# Fitting a minibinder to a carbonic anhydrase

A protein surface that mixes greasy and charged side chains poses a chemical problem: how can a partner cover the hydrocarbon without stranding the charges away from water? Here that surface belongs to a carbonic anhydrase from Alphaproteobacteria, and the partner is a 90-residue minibinder. Every structure and every effect on binding is a computer prediction, not a measurement.

Target: MASYAKLLEGYKAFRSQYLSQENSAWLSEAKDGQSPKVMIIACSDSRVNPAIITRASLGDIFVVNNVANLVPPYHESGNTHHSTSAAIEFAVIHLKVEHIVIMGHSGCGGIRALMADHDNPKPENPEPAKHYSFIRPWMQIVDDAAVFTDQEKAADIESRAKICEQRASLISLKNLVTFPWVKEAMTQNRLKIHAWHYDIGEGLLLEYNEGSEQFEELT

Starting binder: GDDDDDDRNFRDLFRDFQRRRADGKGDADDFIRLFRKRFPDLSDDDFREVAKLIRRLFARANANSGSGNSSSFSFVYLEYALFRFLLLRR

This is the structural model for those sequences.
């Protein structure tokens, strides 16, 4: 059975269970809208699904997926289309979420591409037609994450990737703070922001602790 | 507004410090001195707290770098910590 056909069969099973009498209360409430308390900004990586990893139910989380779970800095004159920034606005102003989580992860392809560009810098537009790329300028949001010391450069690629992935999550946390309504909600104790790091190989979730300035295992 | 001033002060602070790093200088005490110049309205108590934070993060960064001064020194953890500190102190 083709991959697409498998998804259609999965939907039929979901719909059958969803319409069961055990779920009737949820169906009634779902029609009135959503009120999640948590927004999660996660990678589009197929191995990192926030609802699966947290075992969230329908309505529990408001999710954005993008390459490498990035948050761009705030720009007031947005005549352009900024999907992640629009989602943050909706979550904070309209849904009034109480938490925003940047969910980074191990083995991030976007981070690996960023690191490769920093290891082997190329002239701008050596082949312009081949480089009509959205990924490279998108990853520039976190360029500073790939600036390694000589000791870090000597480490193996997996160790450097973990450093870069975790730094990128902190750059995205800093960029969240540039949004005016995020600042306001935080100073009024209505919103907290968090960075996670999910290790795919171990199924292990870490959280950045501002007190220790380190990513630590959740207990 | 005050937020725009903080963002400009941060850019100027990191630019000034990067120049000192390029000259083979730039330790935690240098950063703390530059920080005080850019944020002169901090109370003495807030300044003492942020100075402790800066020293901790420099110590961590130096341990990760090993033996020497490096112009590629990363400030990612420091920058986030300082942004958060200034935001939440009001």
């Amino acid at each position: 059975m083709a991959s697409y056909a498998k998804l259609l069969e999965g939907y039929k099973a979901f719909r059958s269970q969803y319409l069961s009498q055990e779920n009737s209360a949820w169906l009634s409430e779902a029609k009135d809208g959503q009120s999640p308390k948590v927004m999660i900004i996660a990678c589009s990586d197929s191995r990192v699904n926030p609802a699966i990893i947290t075992r969230a139910s329908l309505g529990d989380i408001f999710v954005v997926n993008n390459v490498a779970n990035l948050v761009p800095p705030y720009h007031e004159s947005g005549n352009t289309h900024h999907s992640t920034s629009a989602a943050i606005e909706f979550a904070v102003i309209h849904l009034k979420v109480e938490h925003i989580v940047i969910m980074g992860h191990s083995g991030c392809g976007g981070i690996r591409a960023l690191m490769a560009d920093h290891d082997n810098p190329k002239p701008e537009n050596p082949e312009p037609a081949k480089h009509y790329s959205f990924i490279r300028p998108w990853m520039q949001i976190v360029d500073d994450a790939a600036v390694f010391t000589d000791q870090e450069k000597a480490a193996d690629i997996e160790s450097r990737a973990k450093i870069c992935e975790q730094r990128a999550s902190l750059i995205s946390l800093k960029n969240l703070v540039t949004f005016p309504w995020v600042k306001e909600a935080m100073t009024q104790n209505r919103l907290k922001i968090h960075a996670w790091h999910y290790d795919i190989g171990e199924g292990l979730l870490l959280e950045y602790n501002e007190g220790s300035e380190q990513f630590e295992e959740l207990t | 507004g005050d937020d725009d001033d903080d963002d400009r002060n941060f850019r100027d602070l990191f630019r000034d410090f990067q120049r000192r790093r390029a000259d083979g200088k730039g330790d935690a005490d240098d950063f703390i001195r530059l920080f005080r110049k850019r944020f002169p309205d901090l109370s003495d108590d807030d300044f003492r707290e942020v100075a402790k934070l800066i020293r901790r993060l420099f110590a961590r960064a130096n341990a990760n770098s090993g033996s020497g001064n490096s112009s590629s020194f990363s400030f990612v953890y420091l920058e986030y910590a300082l942004f958060r500190f200034l935001l939440l102190r009001r």

Residues numbered up to 90 are the binder's here, and all higher numbers are the target's. Each round mutates the current lead, initially the starting binder.

## The loop and the face of helix 4

Problem 1. Loop residue Ser72 hydrogen-bonds to the target's Phe148 backbone, while Arg90 has no lasting partner. Do Ser72→Gln and Arg90→Val strengthen or weaken the predicted complex?

Solution. They do neither, so the lead stands. Gln72 rests on Val147 and hydrogen-bonds to Lys153, perhaps an even trade. Val90 remains unengaged.

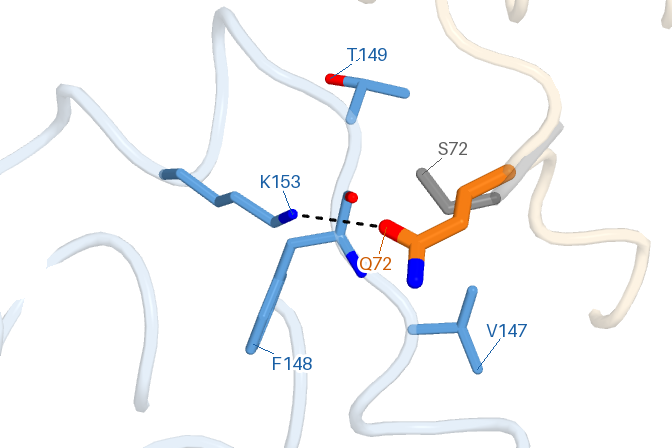
Ser72→Gln near Val147, Phe148 and Lys153, with the old side chain gray, the new one orange and target residues blue. Only one of the repeated predictions is pictured each time, with dashes for its possible hydrogen bonds; the description keeps to bonds found in a majority of the models.

Problem 2. On helix 4, Val76 lies against Asp144, Arg167 and Ile171, and Tyr77 against Arg167, Leu170 and Tyr208. State whether Val76→Tyr with Tyr77→Ile is predicted to favour binding.

Solution. It is strongly unfavourable, and no reliable binding arrangement emerges. A ring may crowd the valine's space, or isoleucine may fail to replace a broad aromatic surface.

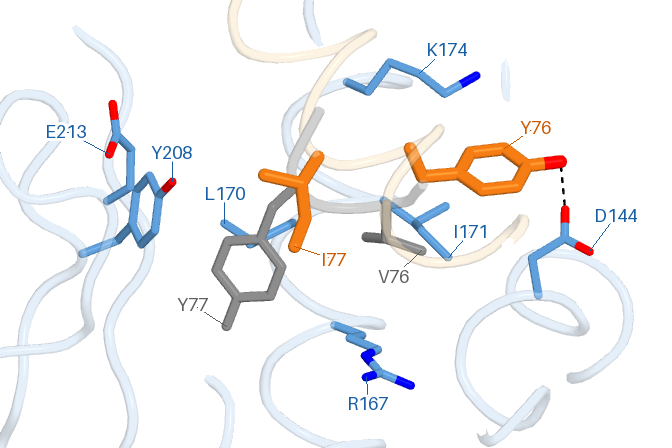
Val76→Tyr and Tyr77→Ile beside Arg167, Leu170, Ile171 and Tyr208.

Problem 3. Ser72 bonds to Phe148, Glu79 forms a salt bridge with Lys174, and Leu88 grazes Met186. Tyr80 covers Leu173, Lys174 and Tyr208 and hydrogen-bonds to Glu210. Should the Ser72→Lys, Glu79→Asp, Tyr80→His, Leu88→Lys variant bind more or less avidly?

Solution. Far less avidly, by prediction, with no dependable placement. Shortening both the acid and the ring could leave their partners out of reach, though no mutation is tested alone.

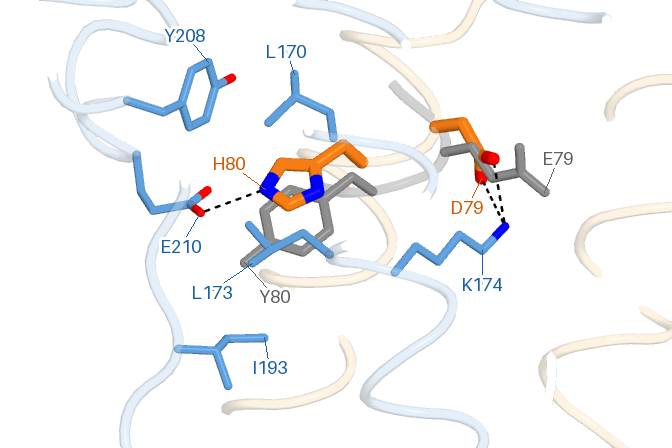
Tyr80→His and Glu79→Asp near Leu173, Lys174, Tyr208 and Glu210.

## Helix 1 and the end of helix 4

Problem 4. Leu57 leans on Glu213, and Leu87 on Val177, Lys183, Met186 and Thr187. Asp7 and Phe73 lack regular partners. Do Asp7→Met, Leu57→His, Phe73→Gly and Leu87→Ala strengthen or weaken the modelled complex?

Solution. They strengthen it, and this becomes the current lead. Met7 reaches Thr178, Ala87 keeps only Lys183, His57 brushes Glu213, and Gly73 skims Val147 and Thr149. Tyr80 gains Leu170 and Phe83 gains Thr178, so trimming bulk may let helix 4 settle better. The credit belongs to the whole set.

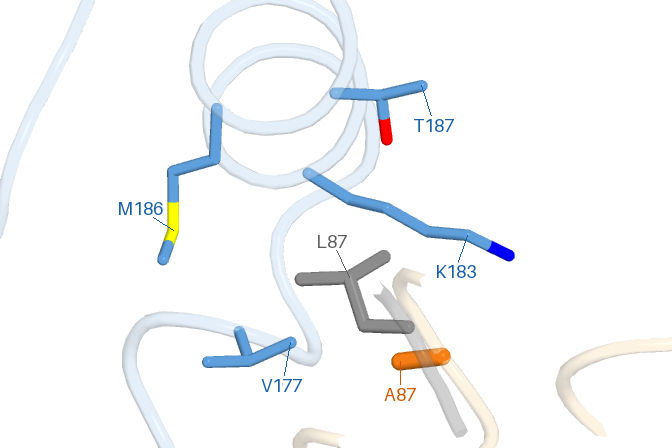
Leu87→Ala beside Val177, Lys183, Met186 and Thr187.

Problem 5. Arg11 sits near the like-charged Lys174, while Arg84 lies against Glu210 and pairs with its charge. Is Arg11→Lys with Arg84→Lys favourable or unfavourable for predicted binding?

Solution. Favourable, and both mutations join the lead. Lys84 keeps the salt bridge, while Lys11 stays clear of the target, plausibly easing repulsion. Met7 now meets Lys174, and His57 rests on and hydrogen-bonds to Glu213.

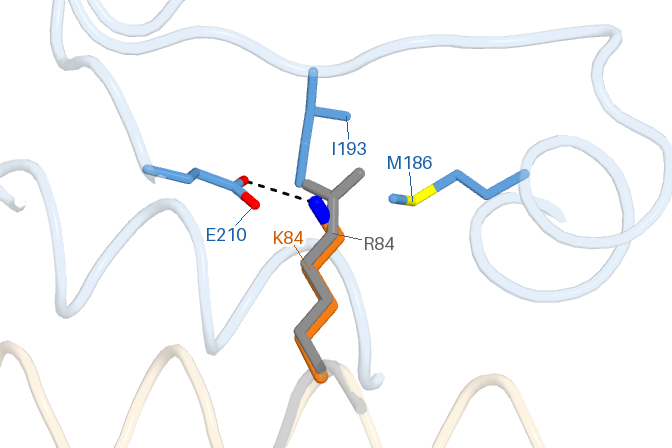
Arg84→Lys near Met186, Ile193 and Glu210.

Problem 6. Tyr80 spans Leu170, Leu173, Lys174, Tyr208 and Glu210, and Lys84 pairs with Glu210. Ser71 grazes Thr149, and Ala87 grazes Val177 and Lys183. Is the Ser71→Lys, Tyr80→Met, Lys84→Tyr, Ala87→Pro variant expected to bind more or less avidly?

Solution. Much less avidly, with no trustworthy docking. The hydroxyl and the charge that served Glu210 are both gone, and proline may also distort helix 4.

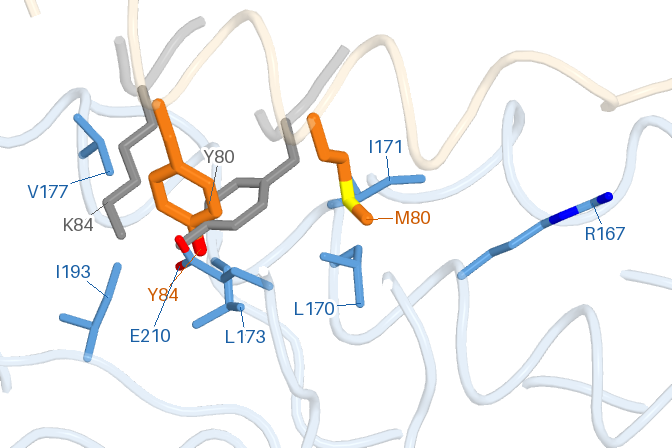
Tyr80→Met and Lys84→Tyr, overlaid on the earlier design's pose, near Leu170, Leu173 and Glu210.

Problem 7. His57 bonds to Glu213, and Glu79 pairs with Lys174 but lies near the acidic Asp144. Ala87 skims Val177 and Lys183, and Leu88 covers Lys183 and Met186. Do His57→Gln, Glu79→Phe, Ala87→Ser and Leu88→Val strengthen or weaken the computed complex?

Solution. They weaken it greatly. Gln57 preserves the hydrogen bond and Ser87 meets Lys183, but Val88 keeps only Met186. Phe79 touches Lys174 without balancing its charge, and Met7 loses that lysine. These losses seem to outweigh gains elsewhere, including an Arg56–Glu213 salt bridge.

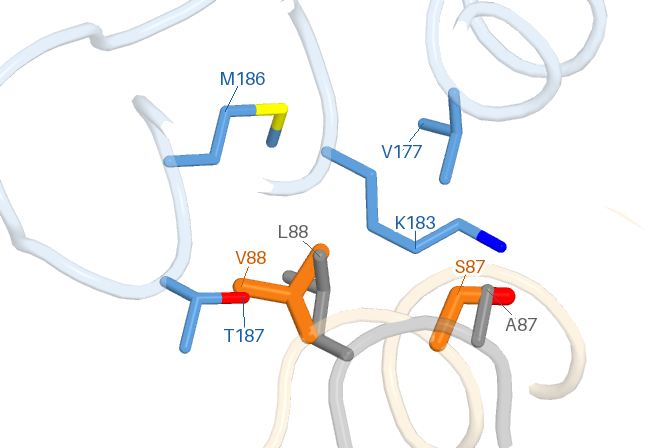
Leu88→Val and Ala87→Ser beside Val177, Lys183 and Met186.

Problem 8. Phe83 covers Lys174, Val177 and Thr178, and Lys84 pairs with Glu210. Arg56 just reaches Gly211, as Ala87 does Val177 and Lys183. State whether Arg56→Met, Phe83→Tyr, Lys84→Met and Ala87→Met together favour predicted binding.

Solution. They are unfavourable. Tyr83 loses Thr178, Met56 finds no partner, and Met87 adds nothing. Met84 rests on Val177, probably a poor exchange for a salt bridge.

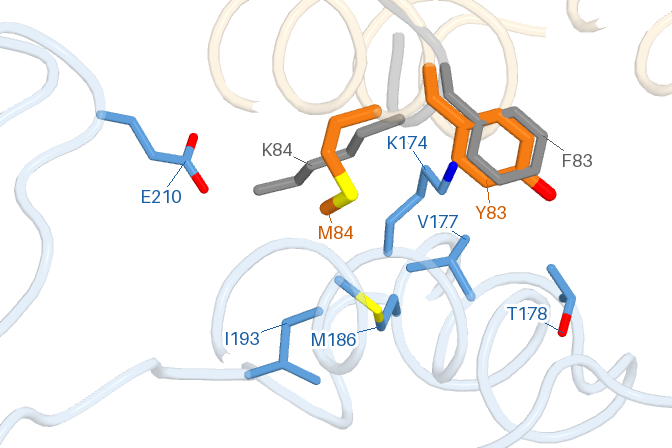
Phe83→Tyr and Lys84→Met near Lys174, Val177, Thr178 and Glu210.

## The tyrosines and their surroundings

Problem 9. Tyr77 lies across Arg167, Leu170, Tyr208 and Glu213, with Tyr80 sharing Leu170 and Tyr208. Ser67 brushes Gln151, and Arg90 is free. Should the Ser67→Phe, Tyr77→Asp, Tyr80→Asn, Arg90→Lys variant bind more or less avidly?

Solution. Far less avidly in the prediction, which finds no convincing fit. Small polar groups presumably cannot cover the greasy patch under these rings.

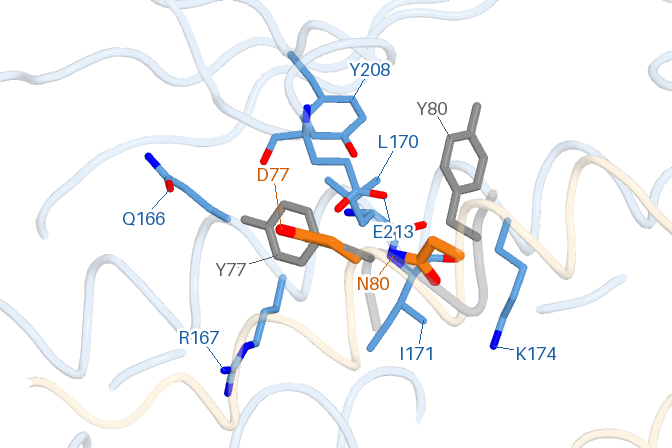
Tyr80→Asn and Tyr77→Asp, superimposed on the earlier design's pose, near Arg167, Leu170 and Tyr208.

Problem 10. His57 and Tyr77 both contact Glu213, the histidine through a hydrogen bond. Do His57→Tyr and Tyr77→Phe strengthen or weaken the predicted complex?

Solution. They weaken it. Phe77 keeps Leu170 and Tyr208 and adds Phe215, but loses Arg167 and Glu213. Tyr57 hardly reaches Glu213. The ring apparently preserves the hydrophobic fit while its polar border suffers.

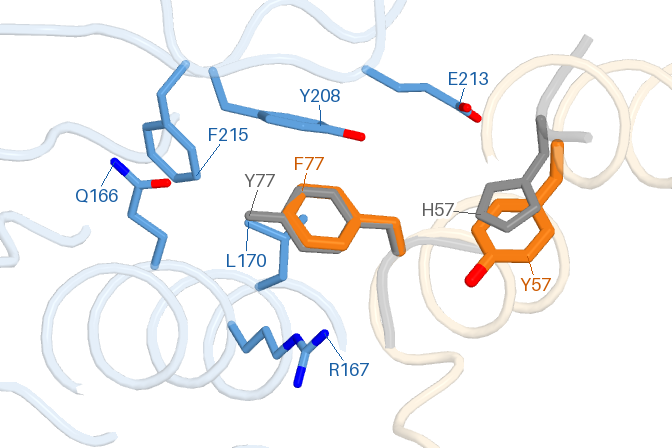
Tyr77→Phe and His57→Tyr near Arg167, Leu170, Tyr208, Glu213 and Phe215.

Problem 11. Lys84 pairs with Glu210, Asn64 grazes Gln214, Ser72 now skims Thr149, and Arg90 is unattached. Are Asn64→Arg, Ser72→Thr, Lys84→Leu and Arg90→Leu favourable or unfavourable for modelled binding?

Solution. Strongly unfavourable. All the new side chains make only glancing contacts, and the Met7–Lys174 and Leu88–Lys183 contacts disappear. Leucine cannot complement Glu210's charge, a likely part of the cost.

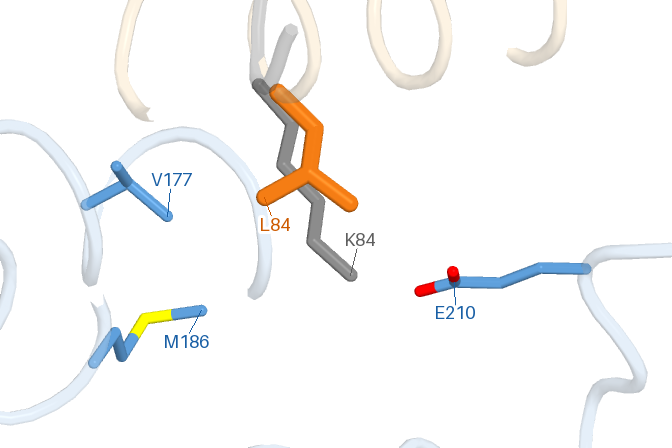
Lys84→Leu beside Val177, Met186 and Glu210.

## Helix 3 and the rim

Problem 12. Asp3 forms a salt bridge with Lys183, and His57 bonds to Glu213. Ser74 lightly touches Thr149 and Arg167, as Ala87 does Val177 and Lys183. Is the Asp3→Ser, His57→Tyr, Ser74→Asn, Ala87→Ile variant predicted to bind more or less avidly?

Solution. Less avidly. Asn74 hydrogen-bonds to Arg167 and the backbones of Asp144 and Val147, and Ile87 settles on Val177 and Lys183. However, Ser3 offers Lys183 only a hydrogen bond, and Tyr57 leaves the target. The new contacts apparently cannot repay those losses.

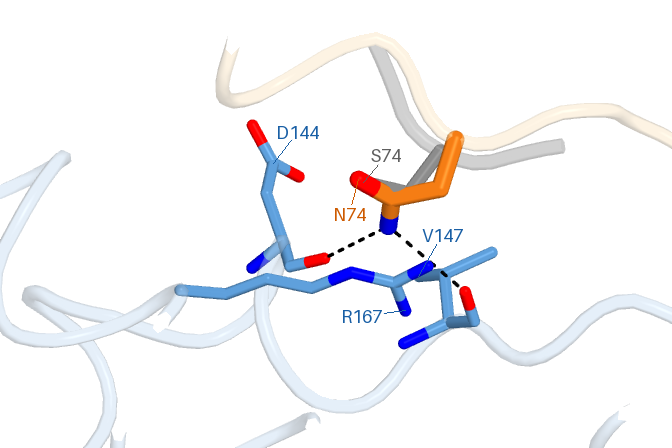
Ser74→Asn near Asp144, Val147 and Arg167.

Problem 13. His57 bonds to Glu213, Arg60 rests on Ser212, and Tyr77 and Tyr80 cover Leu170 and Tyr208. Do His57→Asn, Arg60→Asp, Tyr77→Phe and Tyr80→Lys strengthen or weaken the computed complex?

Solution. They weaken it severely, leaving its geometry uncertain. Phe77 still docked in round 10, so suspicion falls more on the others, especially Lys80, which would bring a charge to a greasy patch.

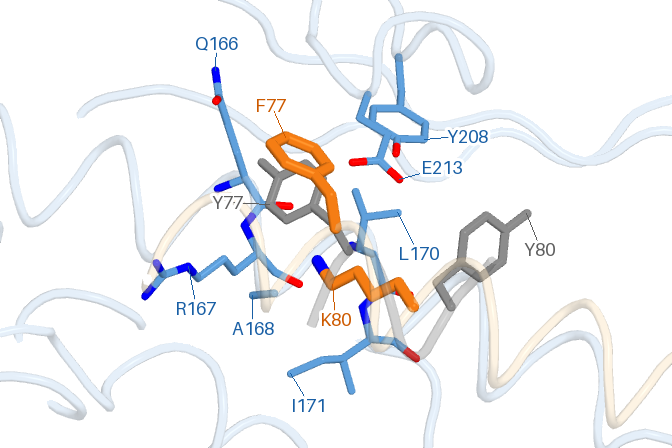
Tyr77→Phe and Tyr80→Lys, placed on the earlier design's pose, near Arg167, Leu170 and Tyr208.

Problem 14. Arg56 brushes Gly211, and Leu88 lies on Lys183 and Met186. State whether Arg56→His with Leu88→Phe is predicted to favour binding.

Solution. It is unfavourable. Phe88 spreads onto Val177 and Thr187, and His56 grazes Gly211 and Glu213. Yet His57 loses Glu213 and Met7 loses Lys174, suggesting that a local gain shifts the fit elsewhere.

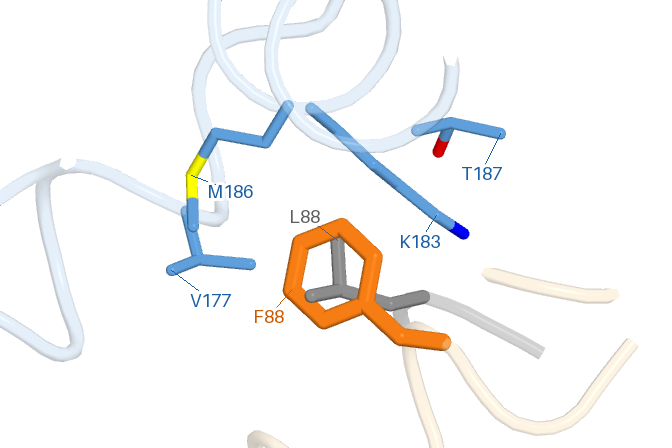
Leu88→Phe beside Val177, Lys183, Met186 and Thr187.

Problem 15. Asn64 skims Gln214, Ser74 skims Thr149 and Arg167, and Ala87 skims Val177 and Lys183. Arg90 has no partner. Should the Asn64→Asp, Ser74→Val, Ala87→Gly, Arg90→Ala variant bind more or less avidly?

Solution. Less avidly, as modelled. Val74 and Gly87 touch only lightly, Asp64 and Ala90 have no partners, and Met7 loses Lys174. These small shifts explain little, though glycine may loosen the helix.

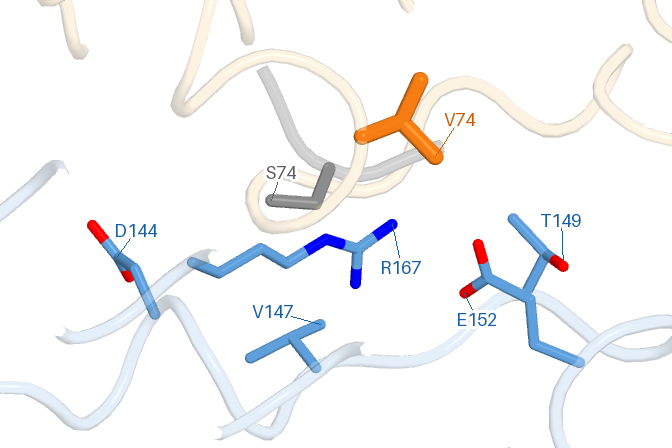
Ser74→Val near Thr149, Glu152 and Arg167.

## What this target wants

The best design comes from round 5 and carries Asp7→Met, Arg11→Lys, Leu57→His, Phe73→Gly, Arg84→Lys and Leu87→Ala. It is predicted to bind far better than the start, with a confidently modelled interface.

Best binder: GDDDDDMRNFKDLFRDFQRRRADGKGDADDFIRLFRKRFPDLSDDDFREVAKLIRRHFARANANSGSGNSSSGSFVYLEYALFKFLALRR

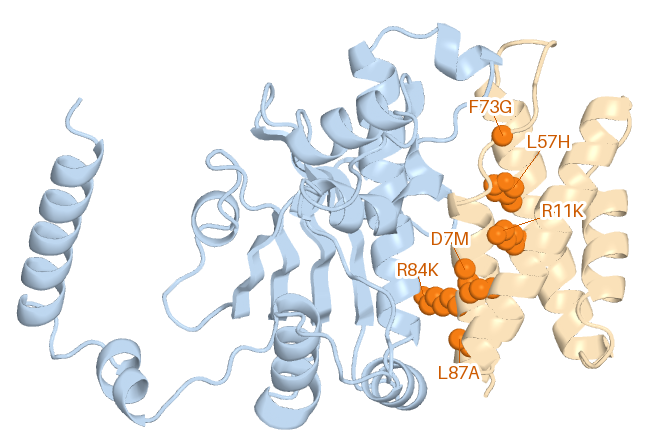
The whole complex, with the target pale blue, the binder pale orange and side chains changed from the start as orange spheres.

The predictions favour a helix 4 that lays Tyr77 and Tyr80 over the target's Leu170 and Tyr208, flanked by compact Val76 and aromatic Phe83. Around this core they favour matched partners: Glu79 for Lys174, Lys84 and the Tyr80 hydroxyl for Glu210, Asp3 for Lys183, and His57 for Glu213. Met7 and Leu88 supply nonpolar contact at the edges, and a small alanine serves at position 87.

They disfavour replacing Tyr80, removing the ring at 77, neutralising position 79 or 84, and putting proline or glycine at 87. Extra contacts at the rim bring no predicted gain when established ones are lost. Because the mutations always come in groups, each preference for a single position remains an inference.